The target is protein ApaG from Brucella anthropi.

Target sequence: MYRAVTRGIEVSVEPFYLEDQSEPEENRYVWGYRITIANNSTETVQLRSRYWQITDANGYVEEVRGPGVVGEQPTLEPGDSFQYSSGCPLTTTSGVMVGRYQMQGNGGSLFEVDIPAFSLDIPEQRRTLN

Starting minibinder: QNNSPLELEREEYERRAREIAEEEFPGARLVAINRKRIQMAKFRDDEGEVLYVFFVKGRPIYFLP

Co-folded model of the target and the binder:
Amino acid sequence: MYRAVTRGIEVSVEPFYLEDQSEPEENRYVWGYRITIANNSTETVQLRSRYWQITDANGYVEEVRGPGVVGEQPTLEPGDSFQYSSGCPLTTTSGVMVGRYQMQGNGGSLFEVDIPAFSLDIPEQRRTLN
Amino acid sequence: QNNSPLELEREEYERRAREIAEEEFPGARLVAINRKRIQMAKFRDDEGEVLYVFFVKGRPIYFLP
């Protein structure tokens, strides 16, 4: 579990390897991640857009920008949370994701909320026995 | 002139991937596909959205990261 807090907005990420959707002999390695966004501040905020940097084991960086998350721009009153899942395929056995959400506060002001950097790793259990 | 069964399967997977991409963000363009084994298609629009579409045992899986 990875976490970051910006202005009372907590972003938690749980990544997991999706073995049943991966195909290593074709260089497809797929991770899912579950994200929880908790508004522990005193103001209502709305998620407007997201930004990712996705770095594979070769150092190639993919940048992703778009409105919302999974087709939604949730509004979070103080004490609310929103949870969603998505995924990321890589052509390498590991990588890193890091990003930001653009939020809009009560006065219409925009600010950025950190998404913590998290590792995409394959569980060691498959590689520890001969 | 009939296409082979493998060519028809690959064409069907590409068609299905393009249908999903067209629904999720119209105007996105296909930027990568493995033509021999349609294992993953990547679509991107002008604003920087990326859609990955692939198939596992014929079932479509897709992600917007």

All structures and binding effects described here are computed, and none has been measured.

## Step 1: p.Tyr52Leu

The binder's Tyr52, on its third strand, rests against the target's Pro89. Replacing it with leucine is predicted to impair binding severely, so the starting sequence remains the working design. The variant cannot be placed reliably on the target. A likely reason is that leucine lacks the flat aromatic face that suits a proline ring.

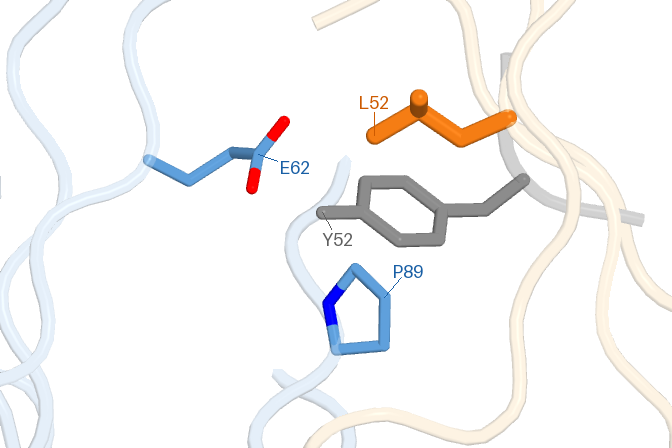
The p.Tyr52Leu site near target Glu62 and Pro89, with the old side chain in gray, the new one in orange and target residues in blue. Each close-up shows one of several predicted models, with close polar atoms joined by dashes; the text counts only contacts that most of the models share.

## Step 2: p.Phe25Leu and p.Ile38Pro

These mutations alter two binder loop residues, neither of which touches the target consistently. Together they greatly improve predicted binding, and both enter the working design. Leu25 still has no lasting contact, while Pro38 only grazes target Glu26. The contacts do not explain the gain. Proline may stiffen its loop in a useful shape, but neither mutation can be credited alone.

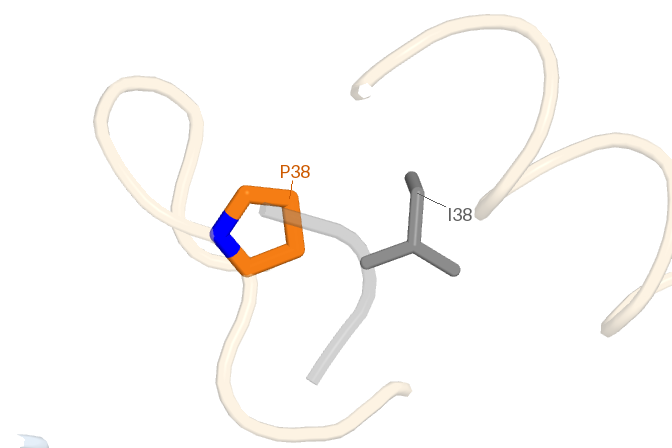
The p.Ile38Pro site, with no target residue near enough to draw.

## Step 3: p.Val50Phe

Val50, on the binder's third strand, lies against target Glu62 and Val64. With phenylalanine there, predicted binding is strongly impaired, and valine stays. The ring meets the same residues, but binder Arg44 loses its salt bridge to target Glu62 and its hydrogen bond to the backbone of target Glu63. The added bulk probably displaces the arginine.

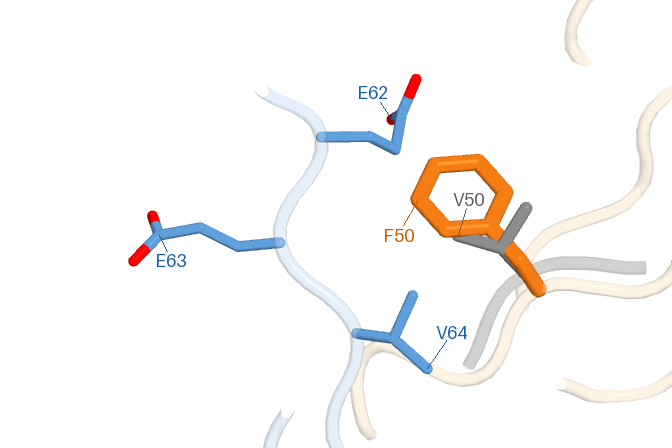
The p.Val50Phe mutation beside target Glu62, Glu63 and Val64.

## Step 4: p.Val50Trp and p.Ile61Leu

Tryptophan replaces the valine facing target Glu62 and Val64, while leucine replaces Ile61, which touches target Gln21 from the binder's fourth strand. The pair is predicted to impair binding sharply and is dropped. The old packing partners remain, and Trp50 adds a hydrogen bond to the backbone of target Glu63. Yet binder Arg44 loses the same interactions as in step 3. This again suggests crowding at position 50, though Leu61 may contribute.

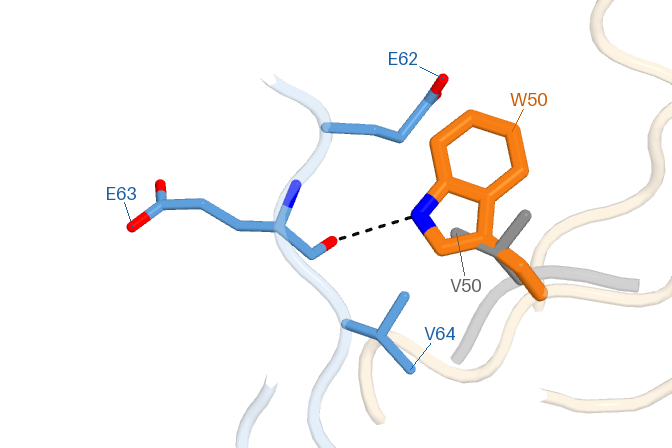
The p.Val50Trp mutation with target Glu62, Glu63 and Val64.

## Step 5: p.Gln39His and p.Glu47Trp

In the binder's loops, Gln39 hydrogen-bonds through its backbone to target Arg28, and Glu47 brushes target Arg65. Mutating both leaves predicted binding about level, so neither change is kept. His39 retains the backbone bond, and also leans on target Glu26 and hydrogen-bonds to its backbone. Trp47 only skims Arg65. Extra contacts evidently need not bring a net gain, although the two mutations could offset each other.

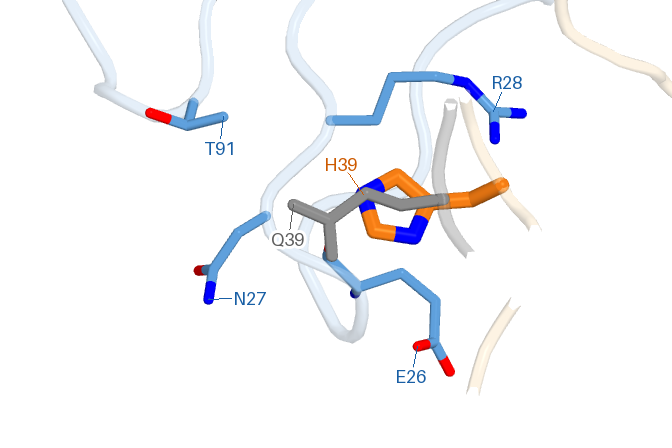
The p.Gln39His mutation among target Glu26, Asn27, Arg28 and Thr91.

## Step 6: p.Phe63Ile

From the binder's fourth strand, Phe63 covers target Val30, Ser86 and Gly87. Isoleucine makes little difference to predicted binding, and the working design keeps phenylalanine. Ile63 sits against target Gly87 and Pro89, which suggests that this patch accepts more than one hydrophobic shape.

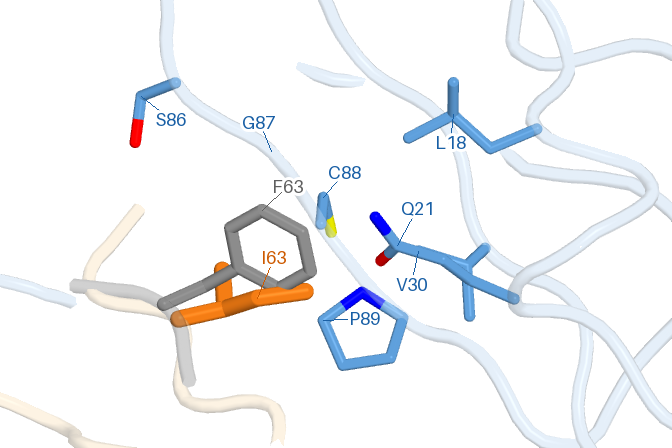
The p.Phe63Ile mutation with nearby target residues, including Val30, Ser86, Gly87 and Pro89.

## Step 7: p.Tyr52Lys

Lysine takes the place of the binder tyrosine that rests on target Pro89. Predicted binding is heavily impaired, and the mutation is discarded. No dependable arrangement of the complex emerges, so new contacts cannot be described. A flexible, charged chain is presumably a poor substitute for a ring against nonpolar proline.

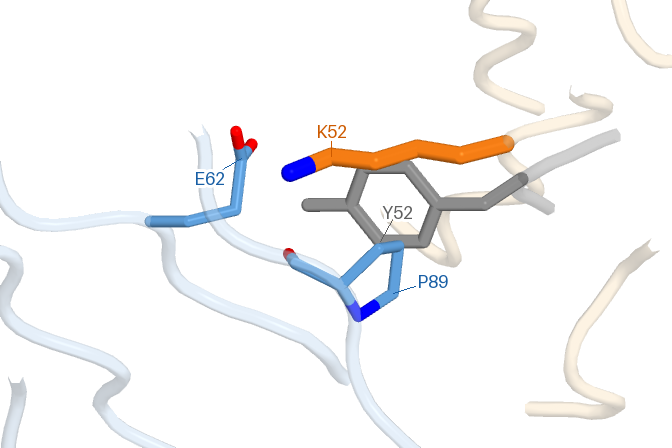
The p.Tyr52Lys variant overlaid on the working design's pose, near target Glu62 and Pro89.

## Step 8: p.Phe54Gln

Phe54, on the binder's third strand, contacts target Gln21, Arg28 and Val30. Glutamine is predicted to impair binding by a wide margin, so phenylalanine stays. Gln54 hydrogen-bonds to the backbone of target Gln21 and still meets Arg28, but no longer covers Val30. Binder Phe63 also parts from target Ser86. The new polar bond apparently cannot repay the lost hydrophobic packing.

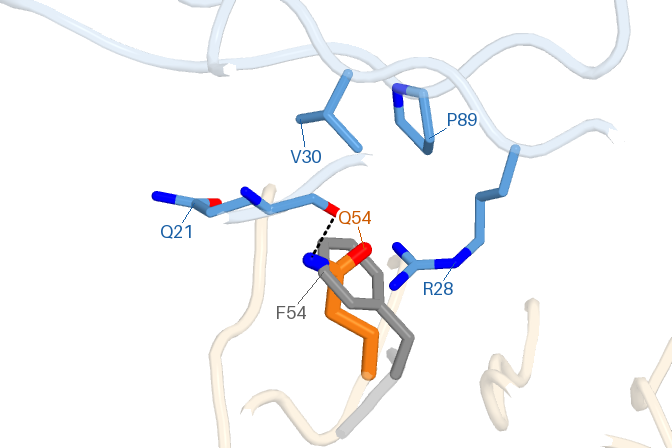
The p.Phe54Gln mutation with target Gln21, Arg28, Val30 and Pro89.

## Step 9: p.Leu64Phe

Leu64, in the binder's C-terminal loop, makes a backbone hydrogen bond to target Ser86. Phenylalanine here impairs predicted binding and is not adopted. The bond survives, while binder Glu49 loses touch with target Gly66. The larger side chain may shift how the binder sits, though the contacts give only weak evidence.

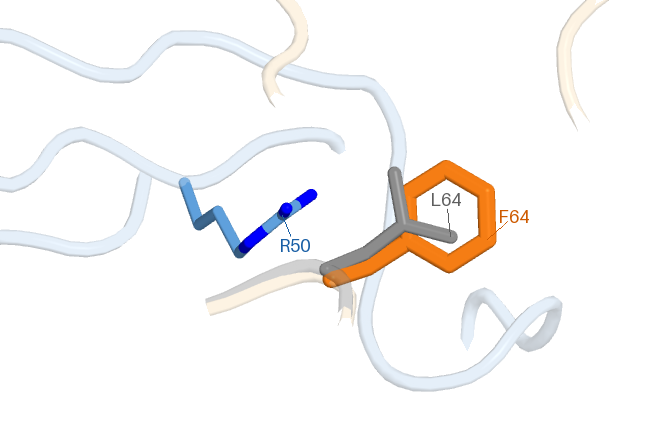
The p.Leu64Phe mutation near target Arg50.

## Step 10: p.Glu47Asp and p.Ile61Met

This step shortens binder Glu47, which lightly touches target Arg65, and puts methionine in place of Ile61, next to target Gln21. The combination is predicted to impair binding, leaving the working design as it is. Asp47 and Met61 keep the same partners, so the contacts neither explain the loss nor show which mutation causes it.

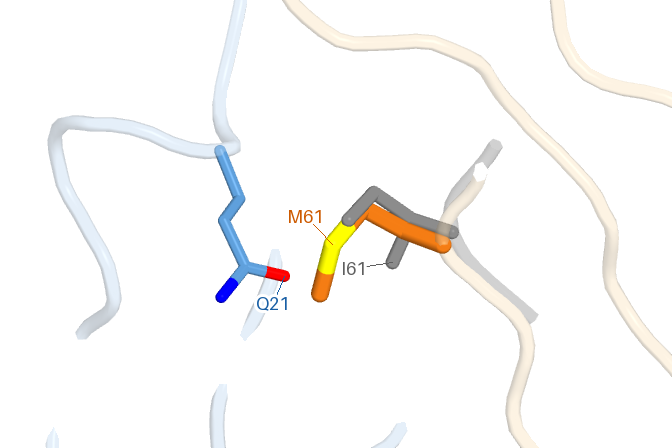
The p.Ile61Met mutation beside target Gln21.

## Step 11: p.Gln39Gly

Glycine removes the side chain of binder Gln39, whose backbone bonds to target Arg28. Predicted binding is essentially unchanged, and glutamine is retained. Gly39 makes the same hydrogen bond, which implies that the glutamine side chain contributes little.

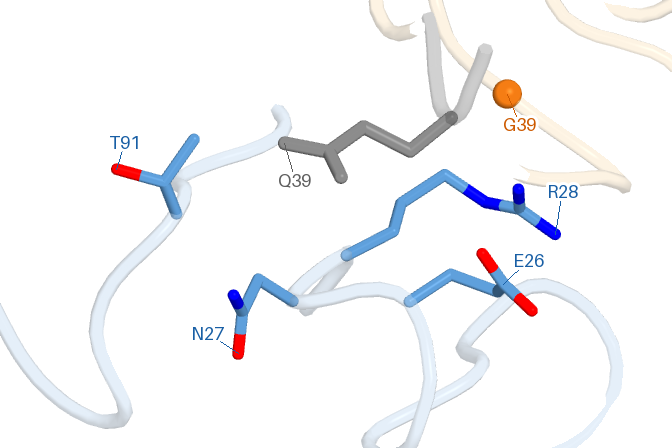
The p.Gln39Gly site with target Glu26, Asn27, Arg28 and Thr91.

## Step 12: p.Tyr52Val

Binder Tyr52, the partner of target Pro89, now becomes a small, branched valine. The result is a large impairment of predicted binding, and tyrosine stays. Val52 still reaches Pro89, and binder Met40 gains contact with target Arg28. Taken with leucine and lysine, this suggests that simply touching the proline is insufficient, and that tyrosine's broad ring, or possibly its hydroxyl, matters.

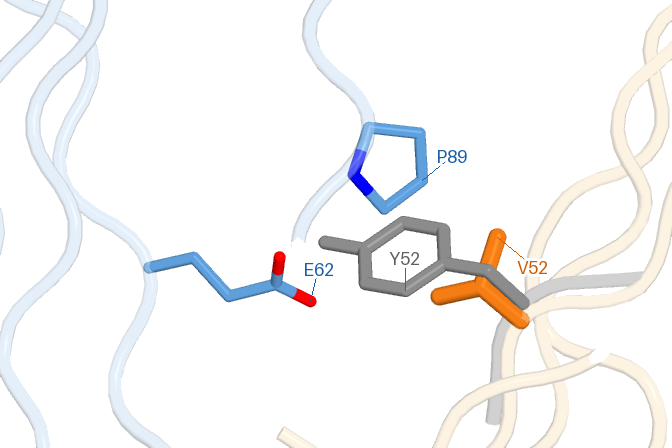
The p.Tyr52Val mutation near target Glu62 and Pro89.

## Step 13: p.Arg35Phe

Arg35 lies in a binder loop and has no persistent contact with the target. Phenylalanine is predicted to improve binding and joins the working design. Phe35 has no stable target partner either, but binder Met40 now meets target Arg28, while binder Phe63 leaves target Ser86. The benefit is probably indirect, perhaps through loop shape. The Met40 contact is no guarantee of a gain, since it also appears in step 12.

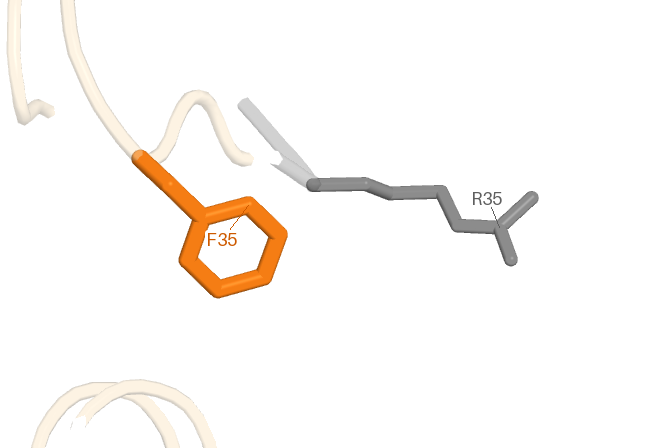
The p.Arg35Phe site, with the previous binder overlaid on the new pose and no target residue close enough to draw.

## Step 14: p.Arg37Tyr

The binder's loop residue Arg37 lies against target Glu26 and forms a backbone hydrogen bond to it. Switching to tyrosine greatly impairs predicted binding, so arginine remains. Tyr37 touches target Glu23 and Glu26, but the hydrogen bond disappears, as does the contact between binder Met40 and target Arg28. A positive side chain probably suits this acidic patch better, and the ring may also reposition the loop.

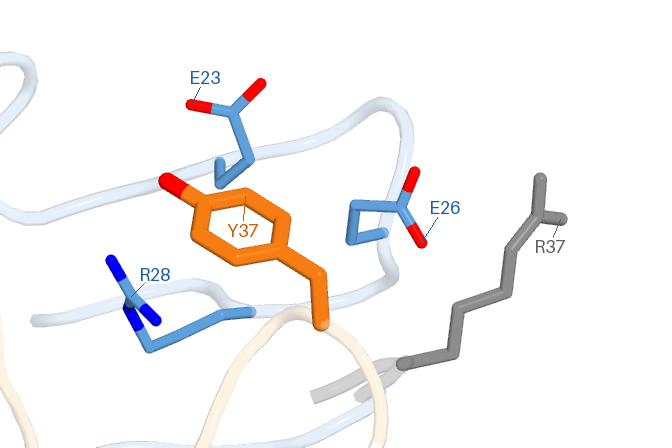
The p.Arg37Tyr site near target Glu23, Glu26 and Arg28, with the previous binder overlaid on the new pose.

## Step 15: p.Val50Ala and p.Phe63Tyr

Binder Val50, against target Glu62 and Val64, shrinks to alanine, while binder Phe63, over target Val30 and Gly87, gains a hydroxyl. Predicted binding holds roughly steady, and the pair is not carried forward. Ala50 hardly reaches Val64. Tyr63 keeps the ring's contacts, adds target Gln21 and Ser86, and hydrogen-bonds to Gln21. A loss at one site may cancel a gain at the other, or both may be nearly neutral.

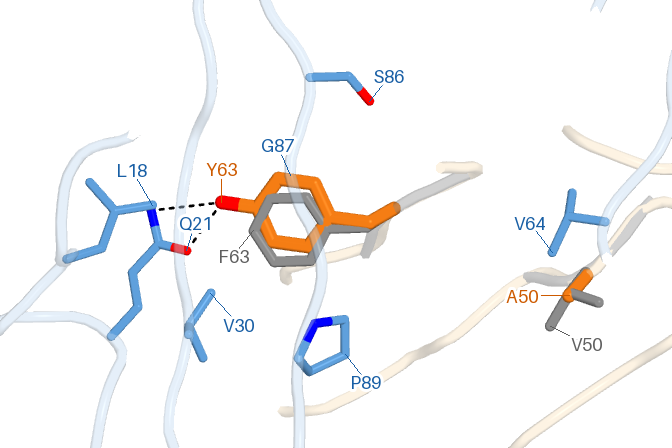
The p.Val50Ala and p.Phe63Tyr mutations with target residues including Gln21, Val30, Val64, Ser86 and Gly87.

## Step 16: p.Gln39Phe

In the current working design, binder Gln39 makes only glancing contact with target Arg28. Phenylalanine is predicted to impair binding severely and is set aside. Phe39 likewise only grazes Arg28, but its neighbors rearrange: binder Pro38 trades target Thr91 for Glu23 and Glu26, and binder Arg37 loses its backbone bond to Glu26. Binder Val50 also separates from target Glu62. Since glycine and histidine appear tolerated in the earlier working design, the larger, more hydrophobic ring may distort this loop.

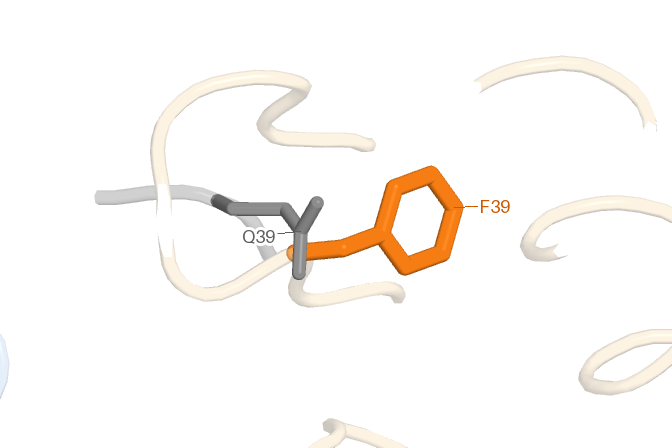
The p.Gln39Phe site, with no target residue within drawing distance.

## The resulting design

The best design overall carries p.Phe25Leu, p.Arg35Phe and p.Ile38Pro. Together they are predicted to improve binding greatly over the start, and the interface is modelled with confidence.

Final sequence: QNNSPLELEREEYERRAREIAEEELPGARLVAINFKRPQMAKFRDDEGEVLYVFFVKGRPIYFLP

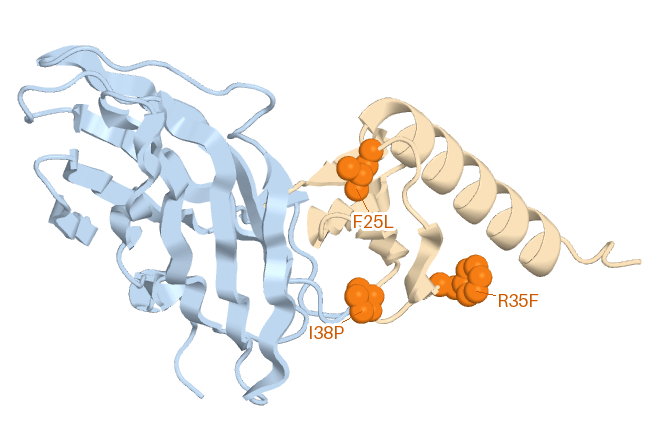
The whole final complex, with the target in pale blue, the binder in pale orange and side chains that differ from the start as orange spheres.

## What ApaG wants from a binder

The predictions favor a binder strand that pairs with the target's backbone at Arg65, here through binder Gly48 and Glu49. Complementary charges flank this pairing: binder Lys42 and Arg44 form salt bridges with target Glu62, and binder Glu49 with target Arg50. These binder positions are never mutated, so their roles rest on the modelled structure.

The clearest preferences are for aromatic rings at binder positions 52 and 54, with tyrosine on target Pro89 and phenylalanine on target Arg28 and Val30. Arginine is favored over tyrosine at binder position 37, beside target Glu26. Position 50 suits a small nonpolar residue that leaves room for Arg44, whereas position 63 accepts phenylalanine or isoleucine. The predicted gains come from loop positions that begin without consistent target contact, although Pro38 ends up against target Arg28 and Thr91.

On the binder, the predictions argue against giving up the rings at 52 and 54, placing bulky aromatics at 50, putting phenylalanine at 39 or 64, or combining Asp47 with Met61.